Researcher: The binder covers a largely helical surface of a clostridial terminase, where hydrophobic side chains lie among polar and charged ones, with loops alongside.

The target, possibly one domain of the protein, is: MSILKGKSKLLAYREKAEQFLKKMKTTEYDSEEALHEDLYAFVLCKYLLYGDDLGQMFSLDDLAEKSVAKTIQMTGQDAFKADSKVSCEGTTSAMNKKVLLLMALQRELGIKFRLSKTADLTDTKKLASEVYYLLTEK

The starting design, a 67-residue minibinder with two helices, is: SFTLMVYYRTNKSIRKEAIAEVKRLKKELAEGKGDPKELKEQIAYYEMIAREALENIERAEDYMASQ

Co-folded model of the target and the binder:
Amino acid sequence: MSILKGKSKLLAYREKAEQFLKKMKTTEYDSEEALHEDLYAFVLCKYLLYGDDLGQMFSLDDLAEKSVAKTIQMTGQDAFKADSKVSCEGTTSAMNKKVLLLMALQRELGIKFRLSKTADLTDTKKLASEVYYLLTEK
Amino acid sequence: SFTLMVYYRTNKSIRKEAIAEVKRLKKELAEGKGDPKELKEQIAYYEMIAREALENIERAEDYMASQ
Repeated sequence: MSILKGKSKLLAYREKAEQFLKKMKTTEYDSEEALHEDLYAFVLCKYLLYGDDLGQMFSLDDLAEKSVAKTIQMTGQDAFKADSKVSCEGTTSAMNKKVLLLMALQRELGIKFRLSKTADLTDTKKLASEVYYLLTEK
Repeated sequence: SFTLMVYYRTNKSIRKEAIAEVKRLKKELAEGKGDPKELKEQIAYYEMIAREALENIERAEDYMASQ
């Protein structure tokens, strides 16, 4: 029962992410702030958080933490427990989600992230600034 | 566990995407597109990402097999 609901909701997130991605691929943004609006929505979709009340949460590490909890909730049974080894690897999961995010943006937007700067991309505003630079200055 | 399975699947996705990116970058390099130094650095980076993801996958599989 919950598995079917979780799968349907995951598909909805994927479809929404594709909509924002398509918008980013076809829009000539006038500002970093305009790009950030769509990029942030894209990140939230990829992290299964689109539509949630997050306040002003822009940190990729914070969003990844919420995303892991959301993934367990959506696919999970209340009876599933966090493995302590996987809990230690939860920090690794944040880095893994960031790597996937950057690869998706690089592939889909036709940009190449500057590898020396990826550690500095700690929140969606910094990410938007870098993506905007790569789309407009390269 | 469920979180281990999520970790496992995430690393499988990372490996798949990193290998595809290496292939795409190697094609660009072979075609003389872009800056060869930048392309070689990108290739080495994503090869490292793919290798690390494989290690994570194998570690997760070993843990699951020991349960």

How is each variant judged?

Modeller: Against the template, meaning the best design so far. All structures and outcomes come from computed predictions, not measurements.

Researcher: Does E17Y, in helix 1, make a better or a worse binder? E17 rests against target M103 and forms a salt bridge with R107.

Modeller: A far worse one, by prediction. The variant has no reliable placement on the target. A bulky, uncharged ring probably suits this spot beside a positive arginine poorly.

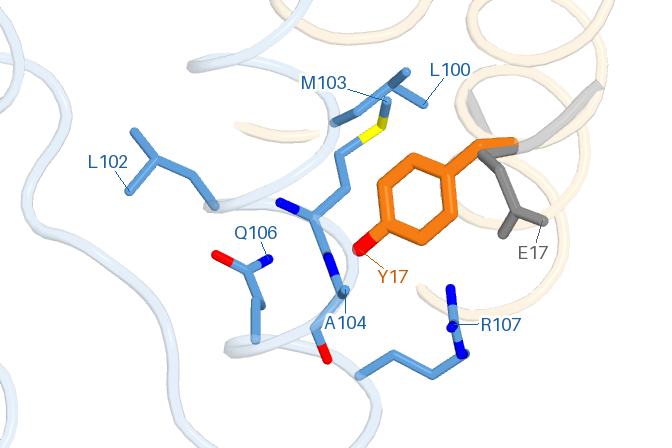
E17Y is overlaid on the template's pose near target M103 and R107, with the old side chain gray, the new one orange and target residues blue. Here and below, any dashes link polar atoms that lie close in one sampled model; the text follows the consensus of the predictions, so the two can differ.

Researcher: Does T3I improve recognition? T3, early in helix 1, only grazes target I72, A82 and D83.

Modeller: No, predicted recognition worsens greatly, and the binding position becomes uncertain. Such faint contacts do not explain so large a loss.

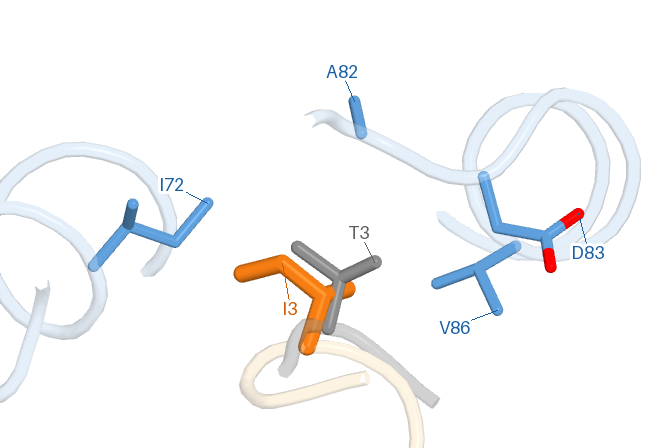
T3I is overlaid on the template's pose near target I72, A82 and D83.

Researcher: Suppose T3M+R24Y were present. Would binding be poorer? Like T3, R24 in helix 1 makes little contact, just brushing target Q106.

Modeller: Yes, much poorer in the model, with no convincing arrangement. Both larger, hydrophobic replacements for T3 accompany a loss, but here R24Y could be responsible.

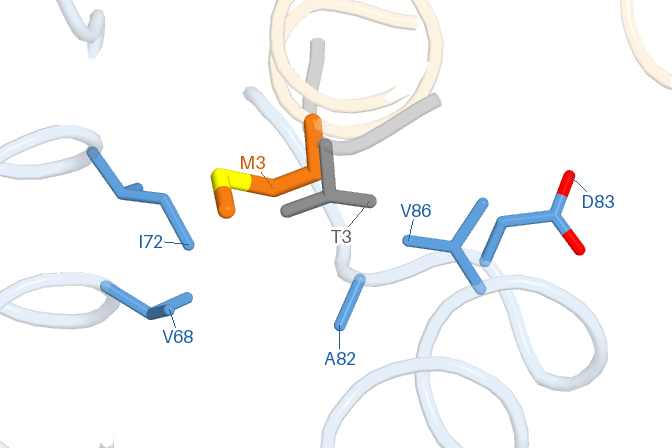
T3M is overlaid on the template's pose near target V68, I72 and D83.

Researcher: Would F2M+A18L strengthen the grip? In helix 1, F2 lies against target G76, and A18 scarcely reaches target M103.

Modeller: No, the predicted grip weakens sharply, and no dependable complex emerges. Losing the flat ring or crowding the alanine's space could each matter.

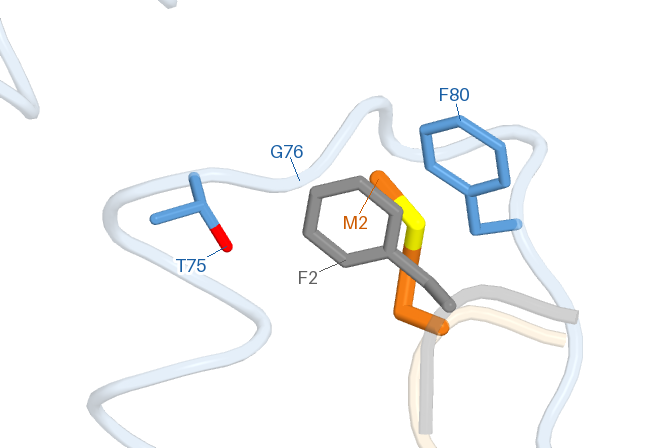
F2M is overlaid on the template's pose near target T75, G76 and F80.

Researcher: Is the binder better or worse with L25Q+Q42Y? L25 in helix 1 and Q42 in helix 2 both contact target K112. Q42 also hydrogen-bonds to target Q106 and the F113 backbone.

Modeller: Far worse, as computed, with its placement in doubt. Tyrosine probably cannot reproduce glutamine's hydrogen bonds, though losing the leucine may contribute.

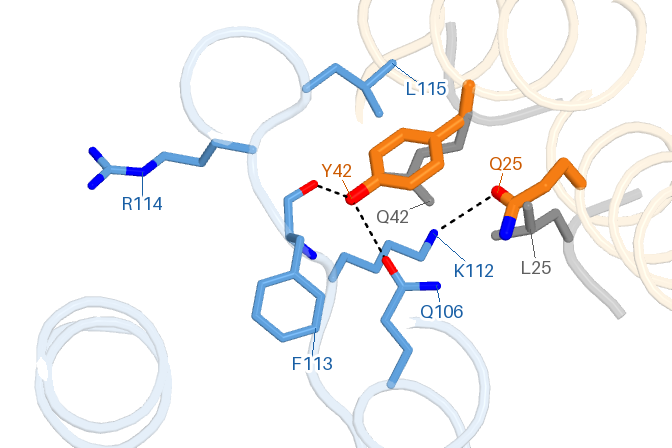
L25Q+Q42Y is shown with target Q106, K112 and F113.

Researcher: Does Y7Q give better recognition? Y7, in helix 1, leans on E89 in a target loop.

Modeller: Yes, predicted recognition improves. Q7 hydrogen-bonds to target S93, and binder T10 gains contact with target N96. A slim, flexible amide seems to fit this polar patch better than a ring. The template now carries Y7Q.

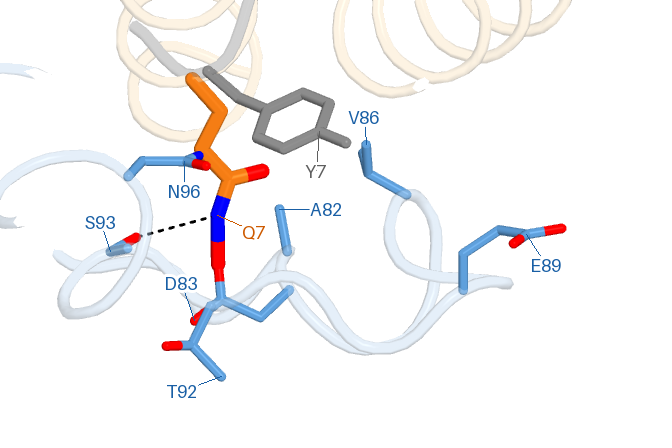
Y7Q is shown with target E89, S93 and N96.

Researcher: Suppose E28D were added. Would binding suffer? E28, in helix 1, forms a salt bridge with target K112.

Modeller: Yes, it is predicted to be poorer. D28 hardly reaches the lysine. Aspartate keeps the charge but is one carbon shorter, which likely costs it the bridge.

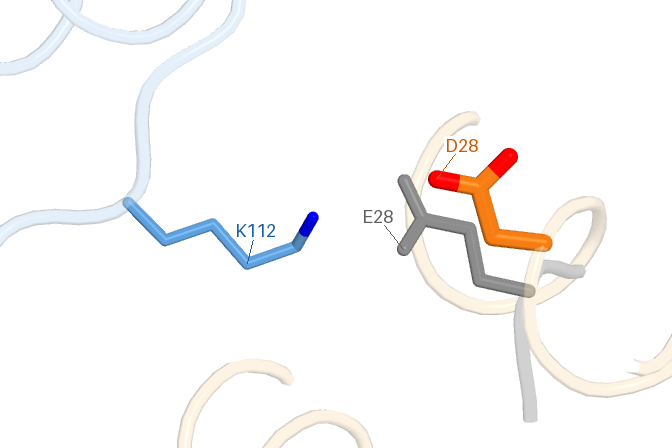
E28D is shown with target K112.

Researcher: Would Q42K tighten the grip? It replaces the glutamine that links target Q106 and the F113 backbone.

Modeller: No, the modelled grip is far weaker, with no trustworthy binding position. Lysine's side chain cannot accept a hydrogen bond, and its charge may repel target K112.

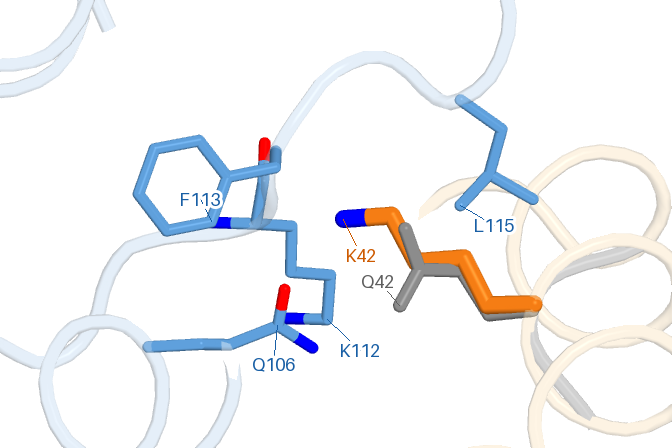
Q42K is overlaid on the template's pose near target Q106, K112 and F113.

Researcher: Does Q7L make a better or a worse binder? Q7 currently hydrogen-bonds to target S93.

Modeller: A much worse one, the prediction says. L7 only skims target N96, although binder E21 gains packing against target Q106. Leucine has similar bulk but no polar tip, so the lost hydrogen bond is a plausible cause.

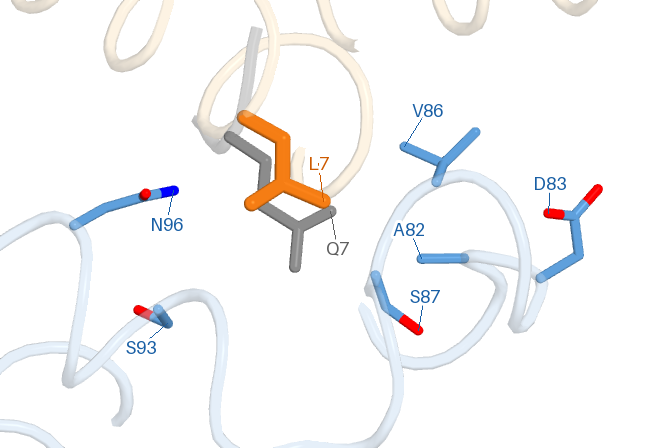
Q7L is shown with target S93 and N96.

Researcher: Does recognition improve with A18V? The alanine sits just within reach of target M103.

Modeller: No, computed recognition falls steeply, and the docking is uncertain. Together with the variant containing A18L, this suggests little room for a larger side chain. Valine also favors helices less than alanine does.

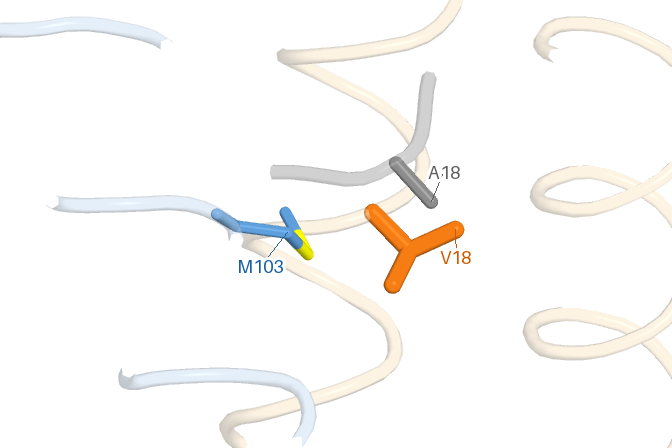
A18V is shown with target M103.

Researcher: Suppose Q42V replaced the glutamine that meets target Q106, K112 and F113. Would the binder be poorer?

Modeller: Yes, far poorer by prediction, without a settled placement. An aromatic, a positive and a small hydrophobic replacement have now all accompanied losses, which points to the reach and hydrogen bonding of glutamine's amide.

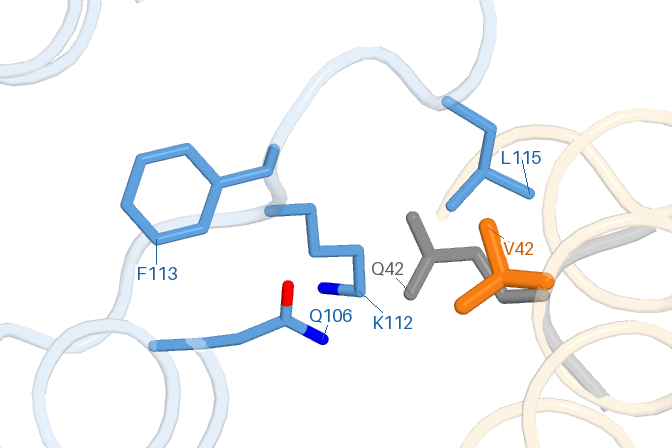
Q42V is overlaid on the template's pose near target Q106, K112 and F113.

Researcher: Would N11T+R24D strengthen the hold? These helix 1 residues lightly touch target N96 and R107, respectively.

Modeller: No, the expected hold is much weaker, and no reliable complex appears. The old contacts explain little, though threonine and aspartate are both poor helix formers.

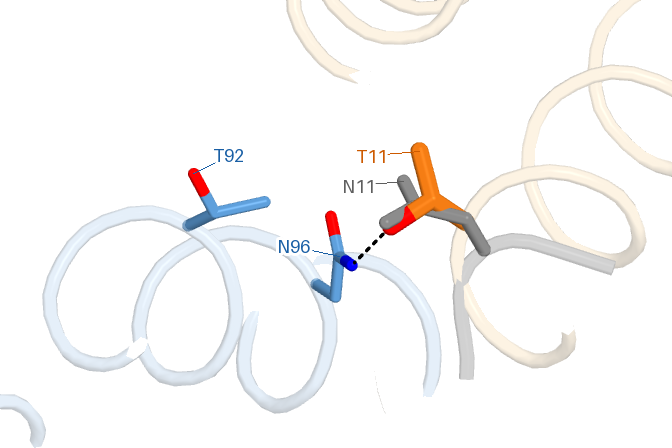
N11T is shown with target T92 and N96.

Researcher: Is the binder better or worse with V6N? V6, in helix 1, has no consistent target contact in this template.

Modeller: Neither; predicted binding stays comparable. N6 finds no steady partner either, which may be why it is tolerated. The template keeps valine.

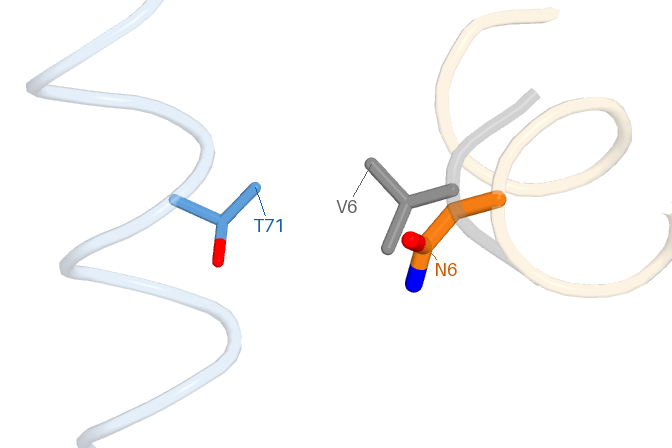
V6N is shown with target T71.

Researcher: Does E17I improve recognition? E17 still contacts target M103 and pairs with R107.

Modeller: No, modelled recognition is far worse, and the binder's position is unresolved. As with tyrosine, a bulky neutral residue replaces an acid near arginine, so charge or polarity probably matters here.

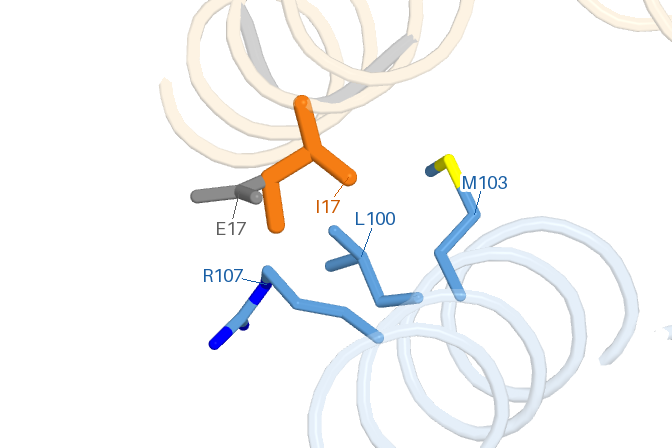
E17I is overlaid on the template's pose near target L100, M103 and R107.

Researcher: Suppose Q7V+S13R were present. Would binding be poorer? Q7 bonds to target S93, while S13, also in helix 1, sits against target L100.

Modeller: Yes, predicted binding is poorer. V7 merely brushes target E89. R13 keeps the L100 contact but brings positive charge near target K46. The missing hydrogen bond, the repulsion or both could be responsible.

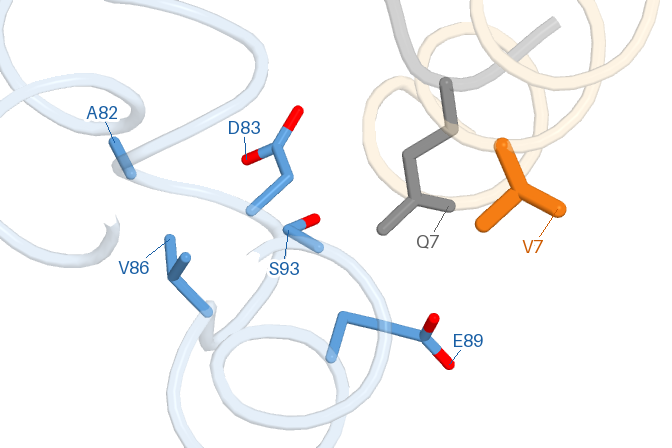
Q7V is shown with target E89 and S93.

Researcher: Would F2H+E41W firm up the grip? F2 now rests on target T75 and Q77, and E41 in helix 2 grazes target L115.

Modeller: No, the computed grip weakens greatly, leaving no credible docking. The more polar histidine may pack less well than phenylalanine, but its effect cannot be separated from the bulky tryptophan's.

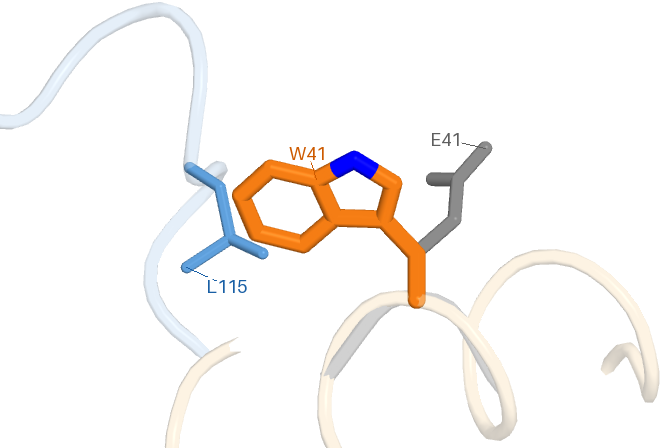
E41W is overlaid on the template's pose near target L115.

Researcher: Does I14V+E17D make a better or a worse binder? I14, in helix 1, contacts target N96 and L100, and E17 meets target M103 and bridges to R107.

Modeller: A better one, by prediction. V14 keeps both contacts, while D17 lies against target L100 and M103 without the salt bridge. Binder N11 gains a hydrogen bond to target N96, and binder F2 and E38 pick up target G76 and K112, respectively, though binder L25 loses K112. Shorter side chains may let the helix settle differently, but neither change can be credited alone. Both join the template.

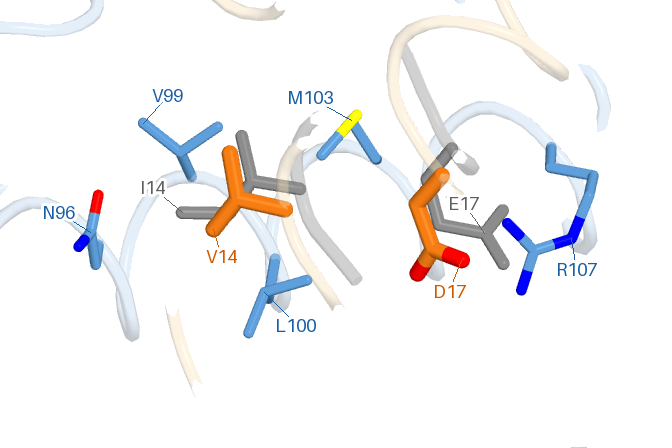
I14V+E17D is shown with target N96, L100, M103 and R107.

Researcher: Does F2H+Y45V improve recognition? F2 now contacts target I72 and G76, and Y45 in helix 2 lies on target L115.

Modeller: No, predicted recognition drops sharply, with no clear placement. Shrinking two aromatic residues probably removes useful packing, though their shares are unknown.

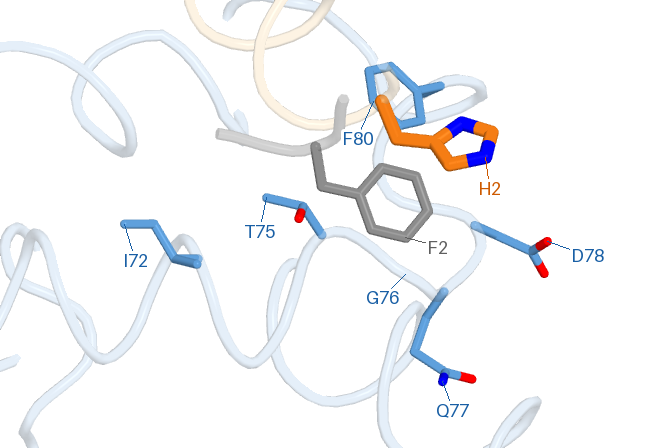
F2H is shown with target I72, G76 and F80.

Researcher: Suppose S1N+R59Y were present. Would binding suffer? S1, in the binder's opening loop, touches target F80. R59, in helix 2, lies against target E89, forming a salt bridge and a hydrogen bond to its backbone.

Modeller: Yes, modelled binding is far poorer, and the arrangement is uncertain. Tyrosine cannot replace arginine's charge pairing, a likely cost, although S1N may also contribute.

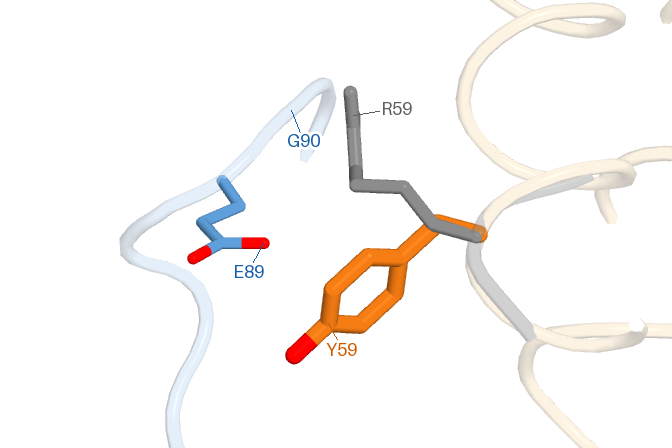
R59Y is overlaid on the template's pose near target E89 and G90.

Researcher: Which design comes out best overall?

Modeller: The one carrying Y7Q+I14V+E17D. It is predicted to bind far better than the start, with a confidently modelled interface.

Its sequence is: SFTLMVQYRTNKSVRKDAIAEVKRLKKELAEGKGDPKELKEQIAYYEMIAREALENIERAEDYMASQ

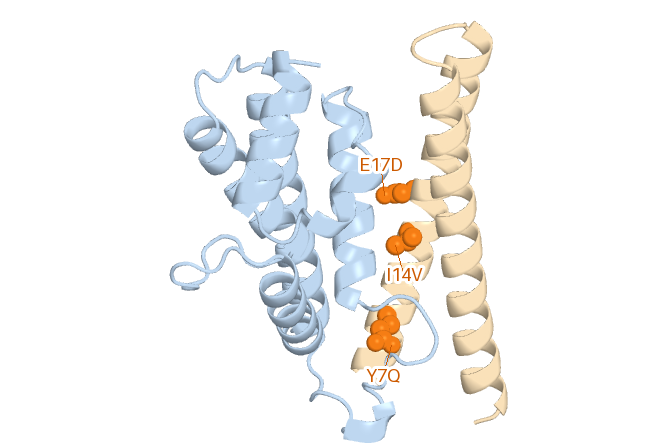
The whole final complex is shown with the target pale blue, the binder pale orange and side chains that differ from the start as orange spheres.

Researcher: What does this target want from a binder?

Modeller: The predictions favor compact side chains against the target helix bearing N96, L100 and M103. On the binder, that means S13, V14 together with the acidic D17, and a small A18, with N11 supplying a hydrogen bond. They also favor glutamine at binder position 7, although its bond to target S93 is not among the final design's steady contacts.

Around target Q106, K112 and F113, reach and polar pairing appear to matter: the binder's Q42 provides a hydrogen-bonding amide, E21 bonds to Q106, and E28 is long enough to pair with K112. The binder's aromatic F2 and Y45, and R59 opposite target E89, also look worth keeping, though that evidence comes only from paired changes. Binder Y46 and I49 cover target M103 and V99 but are untested.

The predictions disfavor bulky neutral residues at binder position 17, larger ones at 18, hydrophobic replacements at 3 or 7, a shorter acid at 28, and giving up the glutamine at 42.